# Designing an antibody Fv against a Thorarchaeota AsnC/Lrp domain

This site posed a problem of mixed chemistry: acidic side chains lay among small residues and hydrophobic patches, spread over helices, strands and loops. A binder had to accommodate both the charged and the nonpolar surface. The target was the AsnC/Lrp ligand binding domain-containing transcription regulator protein from a Thorarchaeota archaeon. Every structure and binding outcome described here was computed, not measured.

Target sequence: MTVTAYILLNVEMSAQPAVLEALKKMEPIREVHIIFGAFDIIVKAEFEDNVHLGSFIVDELKSLEGVLEAQTNVCAADL

Starting Fv: VH: QVQLVQSGAEVRKPGASTKVSCKASGYDFTSYNMHWVRQAPGQGLEWMGIILTKTGIATYAQKLQGRVTMTRDTSTSTVYMELSSLRSEDTAVYYCARIDSSSKEQRDALVYWGQGTLVTVSS VL: QSVLTQPSSVSGTPGQRVTISCSGSSSNIGSNDVNWYQQLPGTAPKLLIYGNSNRASGVPDRFSGSKSGTSASLAISGLQSEDEADYYCAAYDNSLSAMVFGGGTKLTVL

Co-folded model of the target and the binder:
């Protein structure tokens, strides 16, 4: 059973290439894309459960310098 | 208070390398990235690149790719910029700089600057 | 050559209003915020304006910034002798994946 989330990031723009490189090395990350609009990057990530998701946000994602804001959107269960 | 203190002025010959240090204090070093900006005498500012201080991953201005390397030592809160294959046009004052906060409006606004390091390339 | 174009110099007399232009393209000023720096002789640059129009801490309200399309402008009203400095605009450029600066404008107070 897995939890899928789409995480929207705002970053220090000059750091964007380096942040993308750092994100691609993180185990839970499945997709990383530059986007336009209110946010700069969208990430698709998969986790064992919500506890692992929460730990990732606090310990890895928000602690990565150059990430200014993160908005987490957890996917609903299968419809 | 945030301080960025750089190494002293250097004189180098063409073809040599230079390595400038920037020691940070007054904040959590790995919470902020570090930019490098240079300024040739009587000229404008030129962005050189940025290093993510936590991971050590860096991005460089395309014209300097292959000649510049940025590194850091988290144990001493110090960032380094090394420029190789020096030419006379590399004569400049080299600055380290960082943003003030994580707010979106300030996300590329460089608030804290080192005092600058003059690197002179002459034969 | 920088893609951001500034006049090389401007001048004014005390009490007047001067403006400094900064011309870019859709990949920089047209897409991203403009910051302005003041540089006094022999010193590091000092942030003056961020996010197109916000004054940095301690900057007098006679300094103002604006942006329209692919161009930005710094205005200094009530010009004073201590405003004599070099001024640089800056923005992130999406095509270059880099911060870019204007060539700088020397302001002379006559």
């Amino acid at each position: 059973m897995t939890v899928t989330a789409y995480i929207l990031l705002n970053v220090e723009m000059s750091a964007q290439p380096a942040v993308l490189e750092a994100l691609k090395k993180m185990e839970p990350i499945r997709e990383v894309h530059i986007i336009f609009g209110a946010f700069d990057i969208i990430v698709k990530a998969e986790f064992e459960d919500n506890v692992h998701l929460g730990s990732f946000i606090v310990d890895e994602l928000k602690s990565l310098e150059g990430v200014l804001e993160a908005q987490t959107n957890v996917c609903a269960a299968d419809l | 208070q945030v301080q960025l203190v750089q190494s002293g002025a250097e004189v180098r010959k063409p073809g040599a390398s230079t390595k400038v240090s920037c020691k940070a204090s007054g904040y959590d070093f790995t919470s902020y990235n570090m930019h490098w900006v240079r300024q040739a005498p009587g000229q404008g500012l030129e962005w050189m690149g940025i290093i993510l201080t936590k991971t050590g991953i860096a991005t460089y201005a395309q014209k300097l790719q292959g000649r510049v390397t940025m590194t850091r030592d988290t144990s001493t809160s110090t960032v380094y910029m090394e420029l190789s294959s020096l030419r006379s046009e590399d004569t400049a004052v080299y600055y380290c700089a960082r943003i003030d906060s994580s707010s979106k409006e300030q996300r590329d606004a460089l608030v804290y600057w080192g005092q600058g390091t003059l690197v002179t390339v002459s034969s | 050559q920088s893609v951001l174009t500034q006049p090389s110099s401007v001048s004014g007399t005390p009490g007047q209003r001067v403006t400094i232009s900064c011309s870019g393209s859709s990949s920089n000023i047209g897409s991203n915020d403009v910051n302005w720096y003041q540089q006094l002789p022999g010193t590091a640059p000092k942030l003056l304006i961020y996010g197109n129009s916000n004054r940095a801490s301690g900057v007098p309200d006679r300094f103002s910034g604006s942006k329209s399309g692919t161009s930005a402008s710094l205005a200094i009203s009530g010009l004073q002798s201590e405003d004599e400095a070099d001024y640089y605009c800056a923005a992130y450029d999406n095509s270059l994946s880099a911060m870019v600066f204007g060539g700088g404008t020397k302001l002379t107070v006559l």

Positions are numbered sequentially along each chain, not by an antibody scheme. Each mutant was compared with the reference, the best design up to that point.

## 1. Light chain position 99

Replacing M with R at position 99, in light CDR-L3, was predicted to diminish binding. Both side chains only grazed target S14. Heavy K104 gained a salt bridge to target D40, so the contacts did not explain the decline.

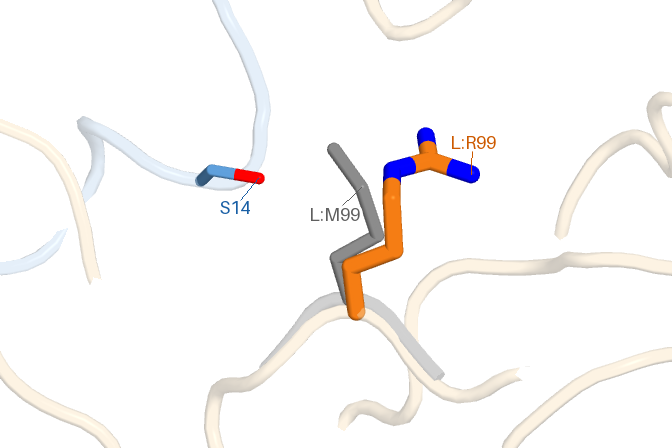
Light M to R at position 99 beside target S14, with the old side chain gray, the new one orange and the target blue. Dashes in these pictures mark polar contacts in a single prediction; the text follows the consensus of the predictions, so the two can differ.

## 2. Heavy chain position 102

With S to W at position 102, in heavy CDR-H3, computed binding went down. Tryptophan rested against target L68 as serine had, while heavy K104 lost its packing against target N10. The large ring may have disturbed the loop without finding a new partner.

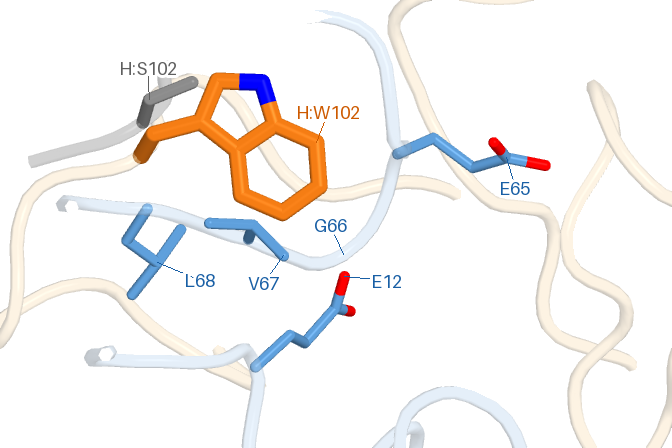
Heavy S to W at position 102, with target E12, E65, G66, V67 and L68.

## 3. Heavy chain position 108

The mutant with D to N at position 108, in heavy CDR-H3, was expected to be a weaker binder. The aspartate had hydrogen-bonded to the backbone of target M13 and S14 and to the S14 side chain, and had packed against M13, despite the like charge of target E12 nearby. The mutant could not be placed reliably. Backbone NH groups favor a charged acceptor, which a neutral amide probably imitated poorly.

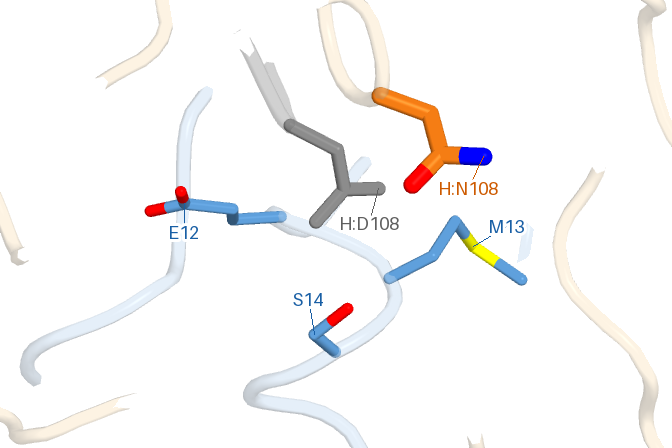
Heavy D to N at position 108, with target E12, M13 and S14.

## 4. Heavy chain position 108

D to L at heavy position 108 ranked far lower. Leucine is branched like aspartate, but its side chain cannot form the hydrogen bonds that had held target M13 and S14. No trustworthy binding geometry emerged, suggesting that shape alone was insufficient.

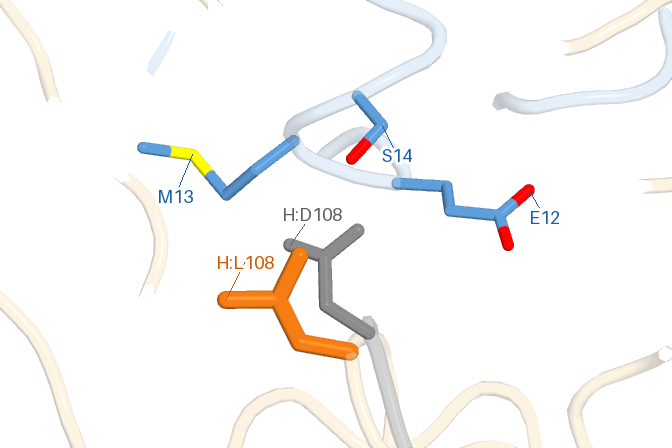
Heavy D to L at position 108, near target E12, M13 and S14.

## 5. Heavy chain position 108

Computed binding went down sharply with D to M at heavy position 108. The mutant's placement was uncertain, so its contacts could not be read. Methionine is flexible and might have suited target M13, but it offered no good substitute for the carboxylate's hydrogen bonds.

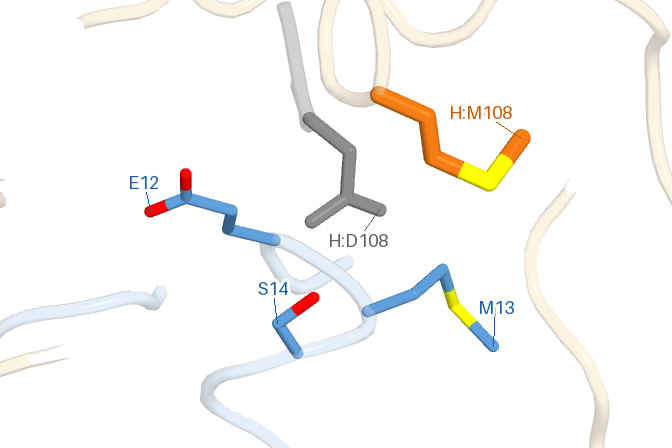
Heavy D to M at position 108, alongside target E12, M13 and S14.

## 6. Heavy chain position 31

S to D at position 31, in heavy CDR-H1, left predicted binding about the same. Either residue merely brushed target E65, so the added charge was probably too peripheral to matter. The starting design remained the reference.

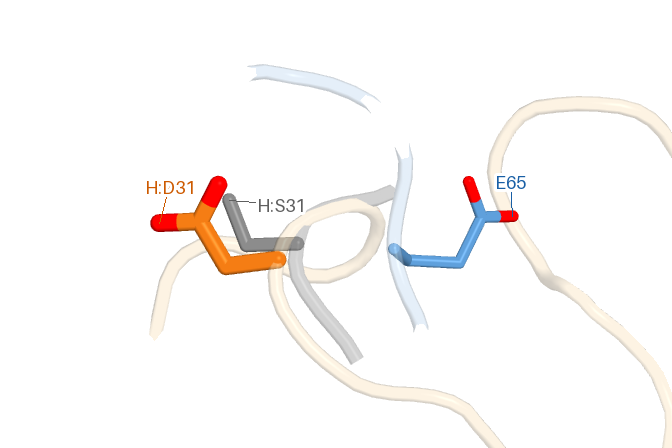
Heavy S to D at position 31, with target E65.

## 7. Heavy chain position 33

N to P at position 33, in heavy CDR-H1, was predicted to boost binding. Asparagine had hydrogen-bonded to target E12 and packed against target E65. Proline gave up the hydrogen bond but lay against both E65 and G66, and heavy T59 gained packing against target A18. A compact, rigid ring may have fitted this target loop better, with heavy H35 still available to bond to E12. This mutant became the reference.

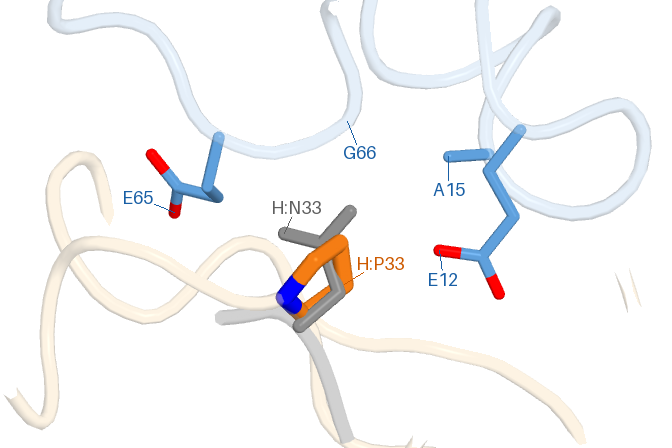
Heavy N to P at position 33, with target E12, A15, E65 and G66.

## 8. Heavy chain position 99

The mutant with I to R at position 99, in heavy CDR-H3, ranked about level with the reference. Arginine kept isoleucine's packing against target E12 and added a salt bridge to it. Heavy T53 gained a hydrogen bond to target E65, while heavy P33 lost touch with target G66. The cost of stripping water from the charges may have offset their attraction, and isoleucine was retained.

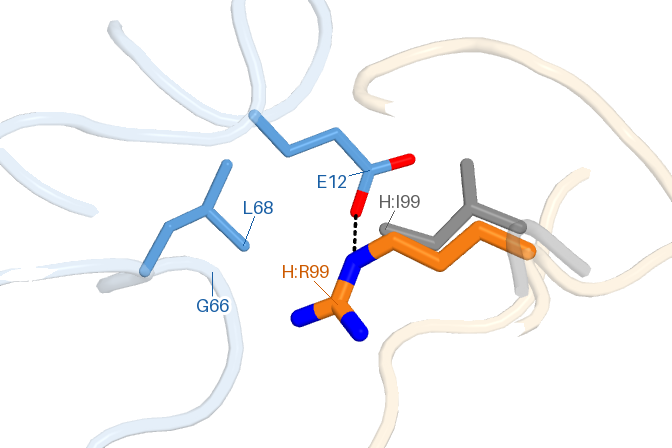
Heavy I to R at position 99, with target E12, G66 and L68.

## 9. Heavy chain position 108

D to W at heavy position 108 was expected to give a much weaker binder. In the reference, the aspartate nestled against target E12, M13 and S14, hydrogen-bonding to the latter two. The mutant had no dependable docking position. An indole could not accept those bonds and was probably too bulky as well.

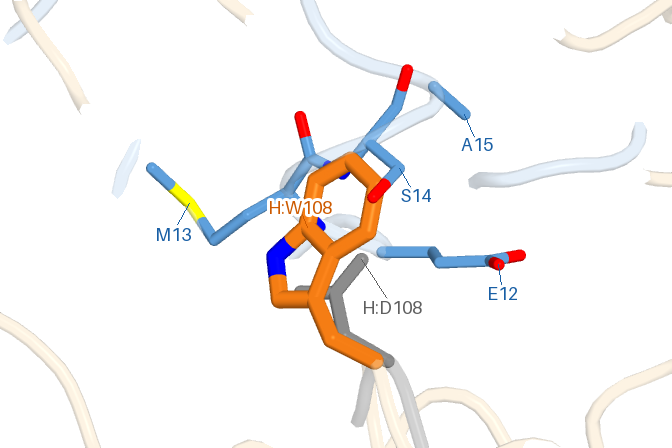
Heavy D to W at position 108, overlaid on the earlier design's pose, with target E12, M13, S14 and A15.

## 10. Heavy chain position 30

Computed binding hardly moved with T to D at position 30, in heavy CDR-H1. Like threonine, aspartate made only glancing contact with target E65. This edge of the interface seemed indifferent to an added acid, and the replacement was not kept.

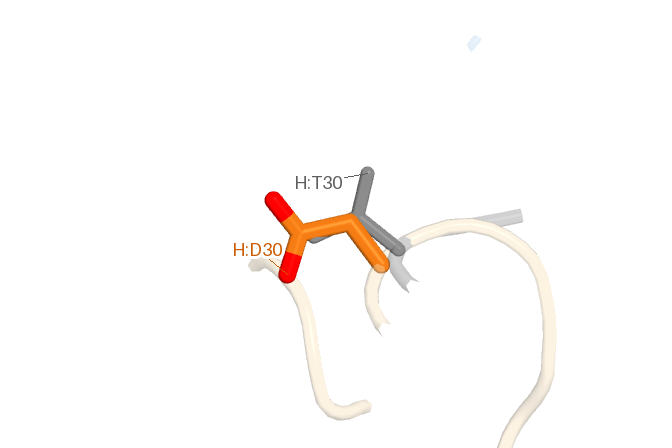
Heavy T to D at position 30, with no target residue close enough to be drawn.

## 11. Light chain position 92

Y to M at position 92, in light CDR-L3, was predicted to diminish binding greatly. Methionine packed against target M13 and S14, just as tyrosine had. Elsewhere, heavy T53 gained a hydrogen bond to target E65 and heavy P33 lost contact with target G66. These shifts did not account for so large a drop, though a flat, rigid ring may have supported the site better than a flexible chain.

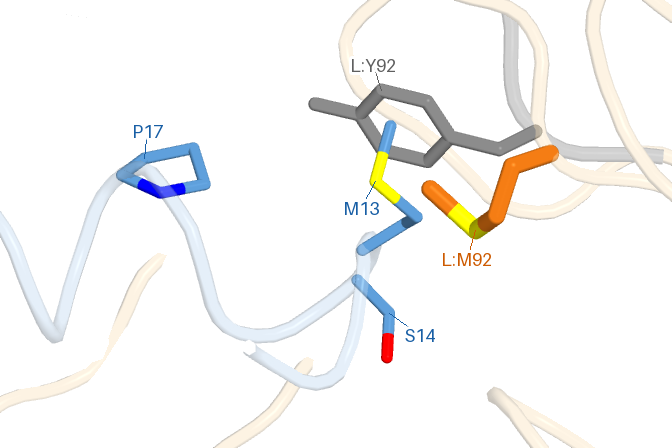
Light Y to M at position 92, with target M13, S14 and P17.

## 12. Light chain position 92

The mutant with Y to E at light position 92 ranked lower. Glutamate still packed against target M13 and traded tyrosine's packing on target S14 for hydrogen bonds to its backbone and side chain, but it brought a like charge near target E12.

The surrounding contacts also shifted. Light N94 reached target M13, light S97 reached target P17, and heavy T53 hydrogen-bonded to target E65. Heavy P33, I50 and I99 lost their packing against target G66, S14 and E12, respectively. The new bonds apparently did not make up for the missing ring and the added repulsion.

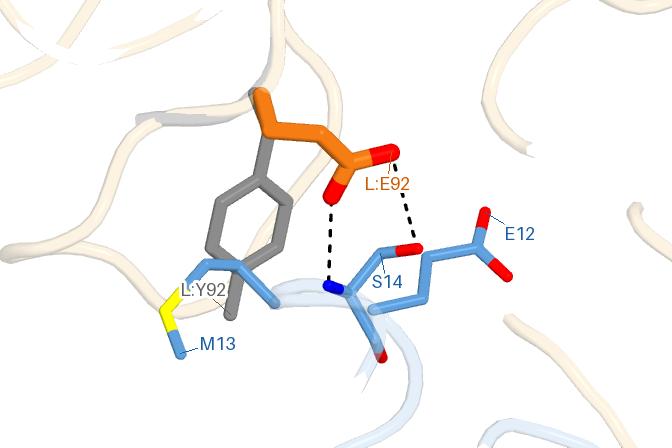
Light Y to E at position 92, with the old binder overlaid on the new pose and target E12, M13 and S14 shown.

## 13. Heavy chain position 108

With D to E at heavy position 108, the mutant was expected to be a weaker binder. Glutamate preserved the hydrogen bonds and packing with target M13 and S14. It no longer packed against target E12, although their charges stayed close. The extra methylene probably made the fit less exact, implying that length mattered as well as charge.

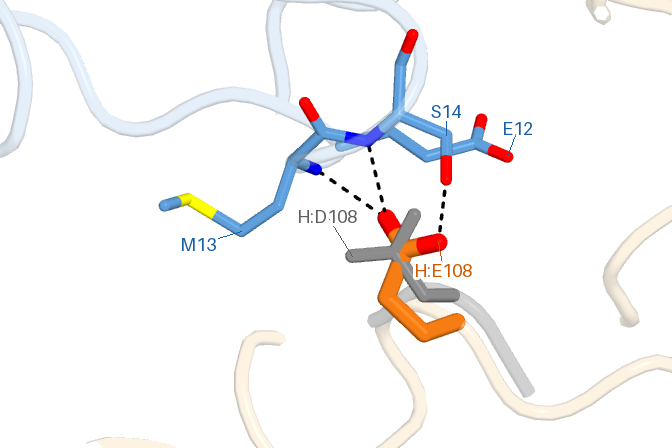
Heavy D to E at position 108, with target E12, M13 and S14.

## 14. Heavy chain position 53

Computed binding went up with T to P at position 53, in heavy CDR-H2. Threonine had made a backbone hydrogen bond to target E65, whereas proline, which has no backbone NH, packed against that residue instead. The ring may have held the loop in a favorable shape. This mutant, carrying heavy P33 and P53, became the reference.

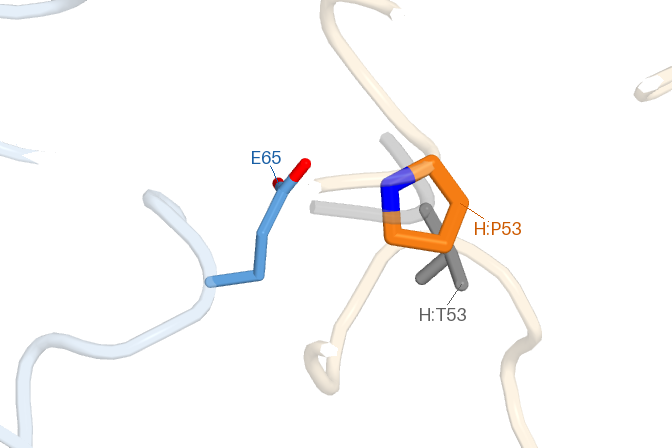
Heavy T to P at position 53, beside target E65.

## 15. Heavy chain position 108

D to P at heavy position 108 ranked lower. Proline packed against target L68 and made none of aspartate's contacts with target E12, M13 and S14. Heavy R107 also lost a hydrogen bond to target N10, and heavy E105 came near the like charge of target E69. The loop seemed to have settled differently without its polar anchor.

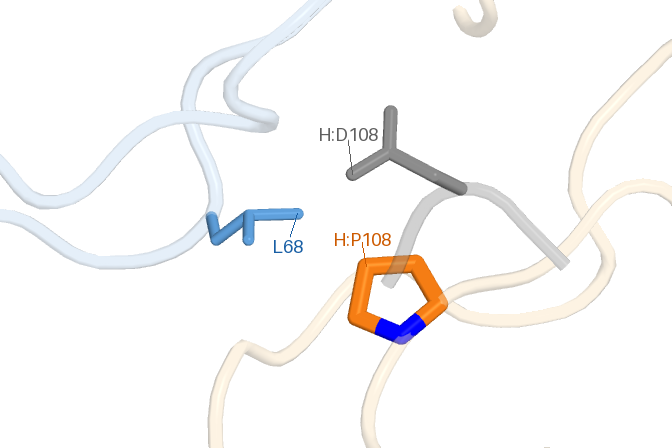
Heavy D to P at position 108, with the old binder overlaid on the new pose and target L68 shown.

## 16. Heavy chain position 108

D to G at heavy position 108 was predicted to diminish binding severely. Glycine made no consistent contact with the target. Heavy R107 gained packing against target L68 but lost its hydrogen bond to target N10. Removing the side chain eliminated the like-charge pairing with target E12, but the bonds to target M13 and S14 were probably worth much more.

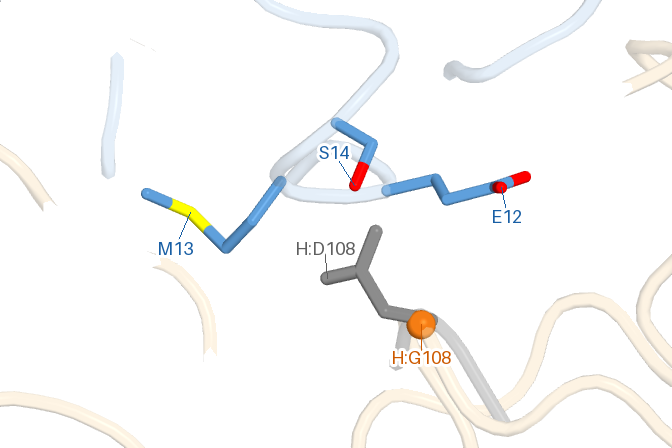
Heavy D to G at position 108, with target E12, M13 and S14.

## 17. Heavy chain position 55

The mutant with T to V at position 55, in heavy CDR-H2, was expected to be a stronger binder. Threonine had only skimmed target E65, while valine packed against target L64. Exchanging a hydroxyl for a methyl preserved the branched shape and plausibly suited the leucine better. This replacement was kept.

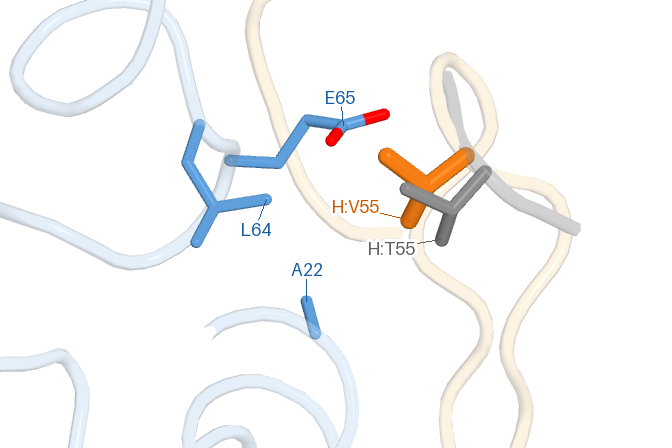
Heavy T to V at position 55, with target A22, L64 and E65.

## The final design

The best design combined N to P at position 33, T to P at position 53 and T to V at position 55, all in the heavy chain. It ranked far higher than the start, and its interface was predicted with confidence.

Final Fv: VH: QVQLVQSGAEVRKPGASTKVSCKASGYDFTSYPMHWVRQAPGQGLEWMGIILPKVGIATYAQKLQGRVTMTRDTSTSTVYMELSSLRSEDTAVYYCARIDSSSKEQRDALVYWGQGTLVTVSS VL: QSVLTQPSSVSGTPGQRVTISCSGSSSNIGSNDVNWYQQLPGTAPKLLIYGNSNRASGVPDRFSGSKSGTSASLAISGLQSEDEADYYCAAYDNSLSAMVFGGGTKLTVL

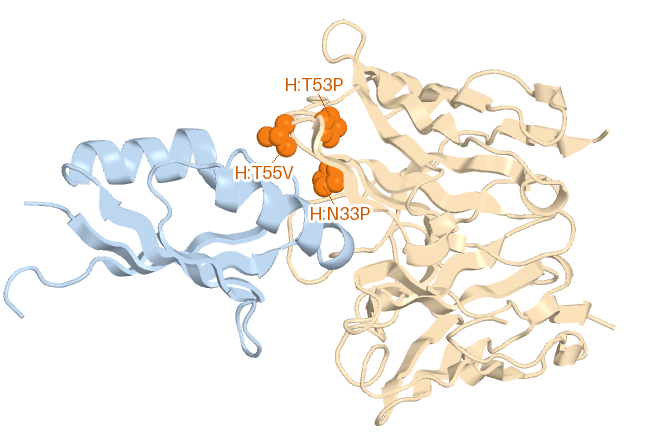
The whole final complex, with the target pale blue, the binder pale orange and side chains that differ from the start as orange spheres.

## What the predictions favored

Around target E12 to S14, the predictions favored a short carboxylate at heavy position 108, bonding to the M13 and S14 backbone and the S14 side chain. Every alternative tried ranked lower, including the similar asparagine and glutamate. Light position 92 did best with tyrosine's aromatic ring against the same stretch.

Along target L64 to G66, they favored compact nonpolar side chains: proline at heavy positions 33 and 53, and valine at 55. Both prolines ranked higher despite giving up a hydrogen bond.

Other contacts persisted but were not tested by replacement. Heavy H35 and K54 hydrogen-bonded to target E12 and S63, respectively, and heavy R107 formed a salt bridge with target D40. Heavy W47, I50, L52, I57 and T59 covered the helical surface from target S14 to A22.

The predictions argued against tryptophan at heavy position 102 and arginine at light position 99. Extra charge offered no clear computed benefit at heavy positions 30, 31 or 99, even when it made a salt bridge.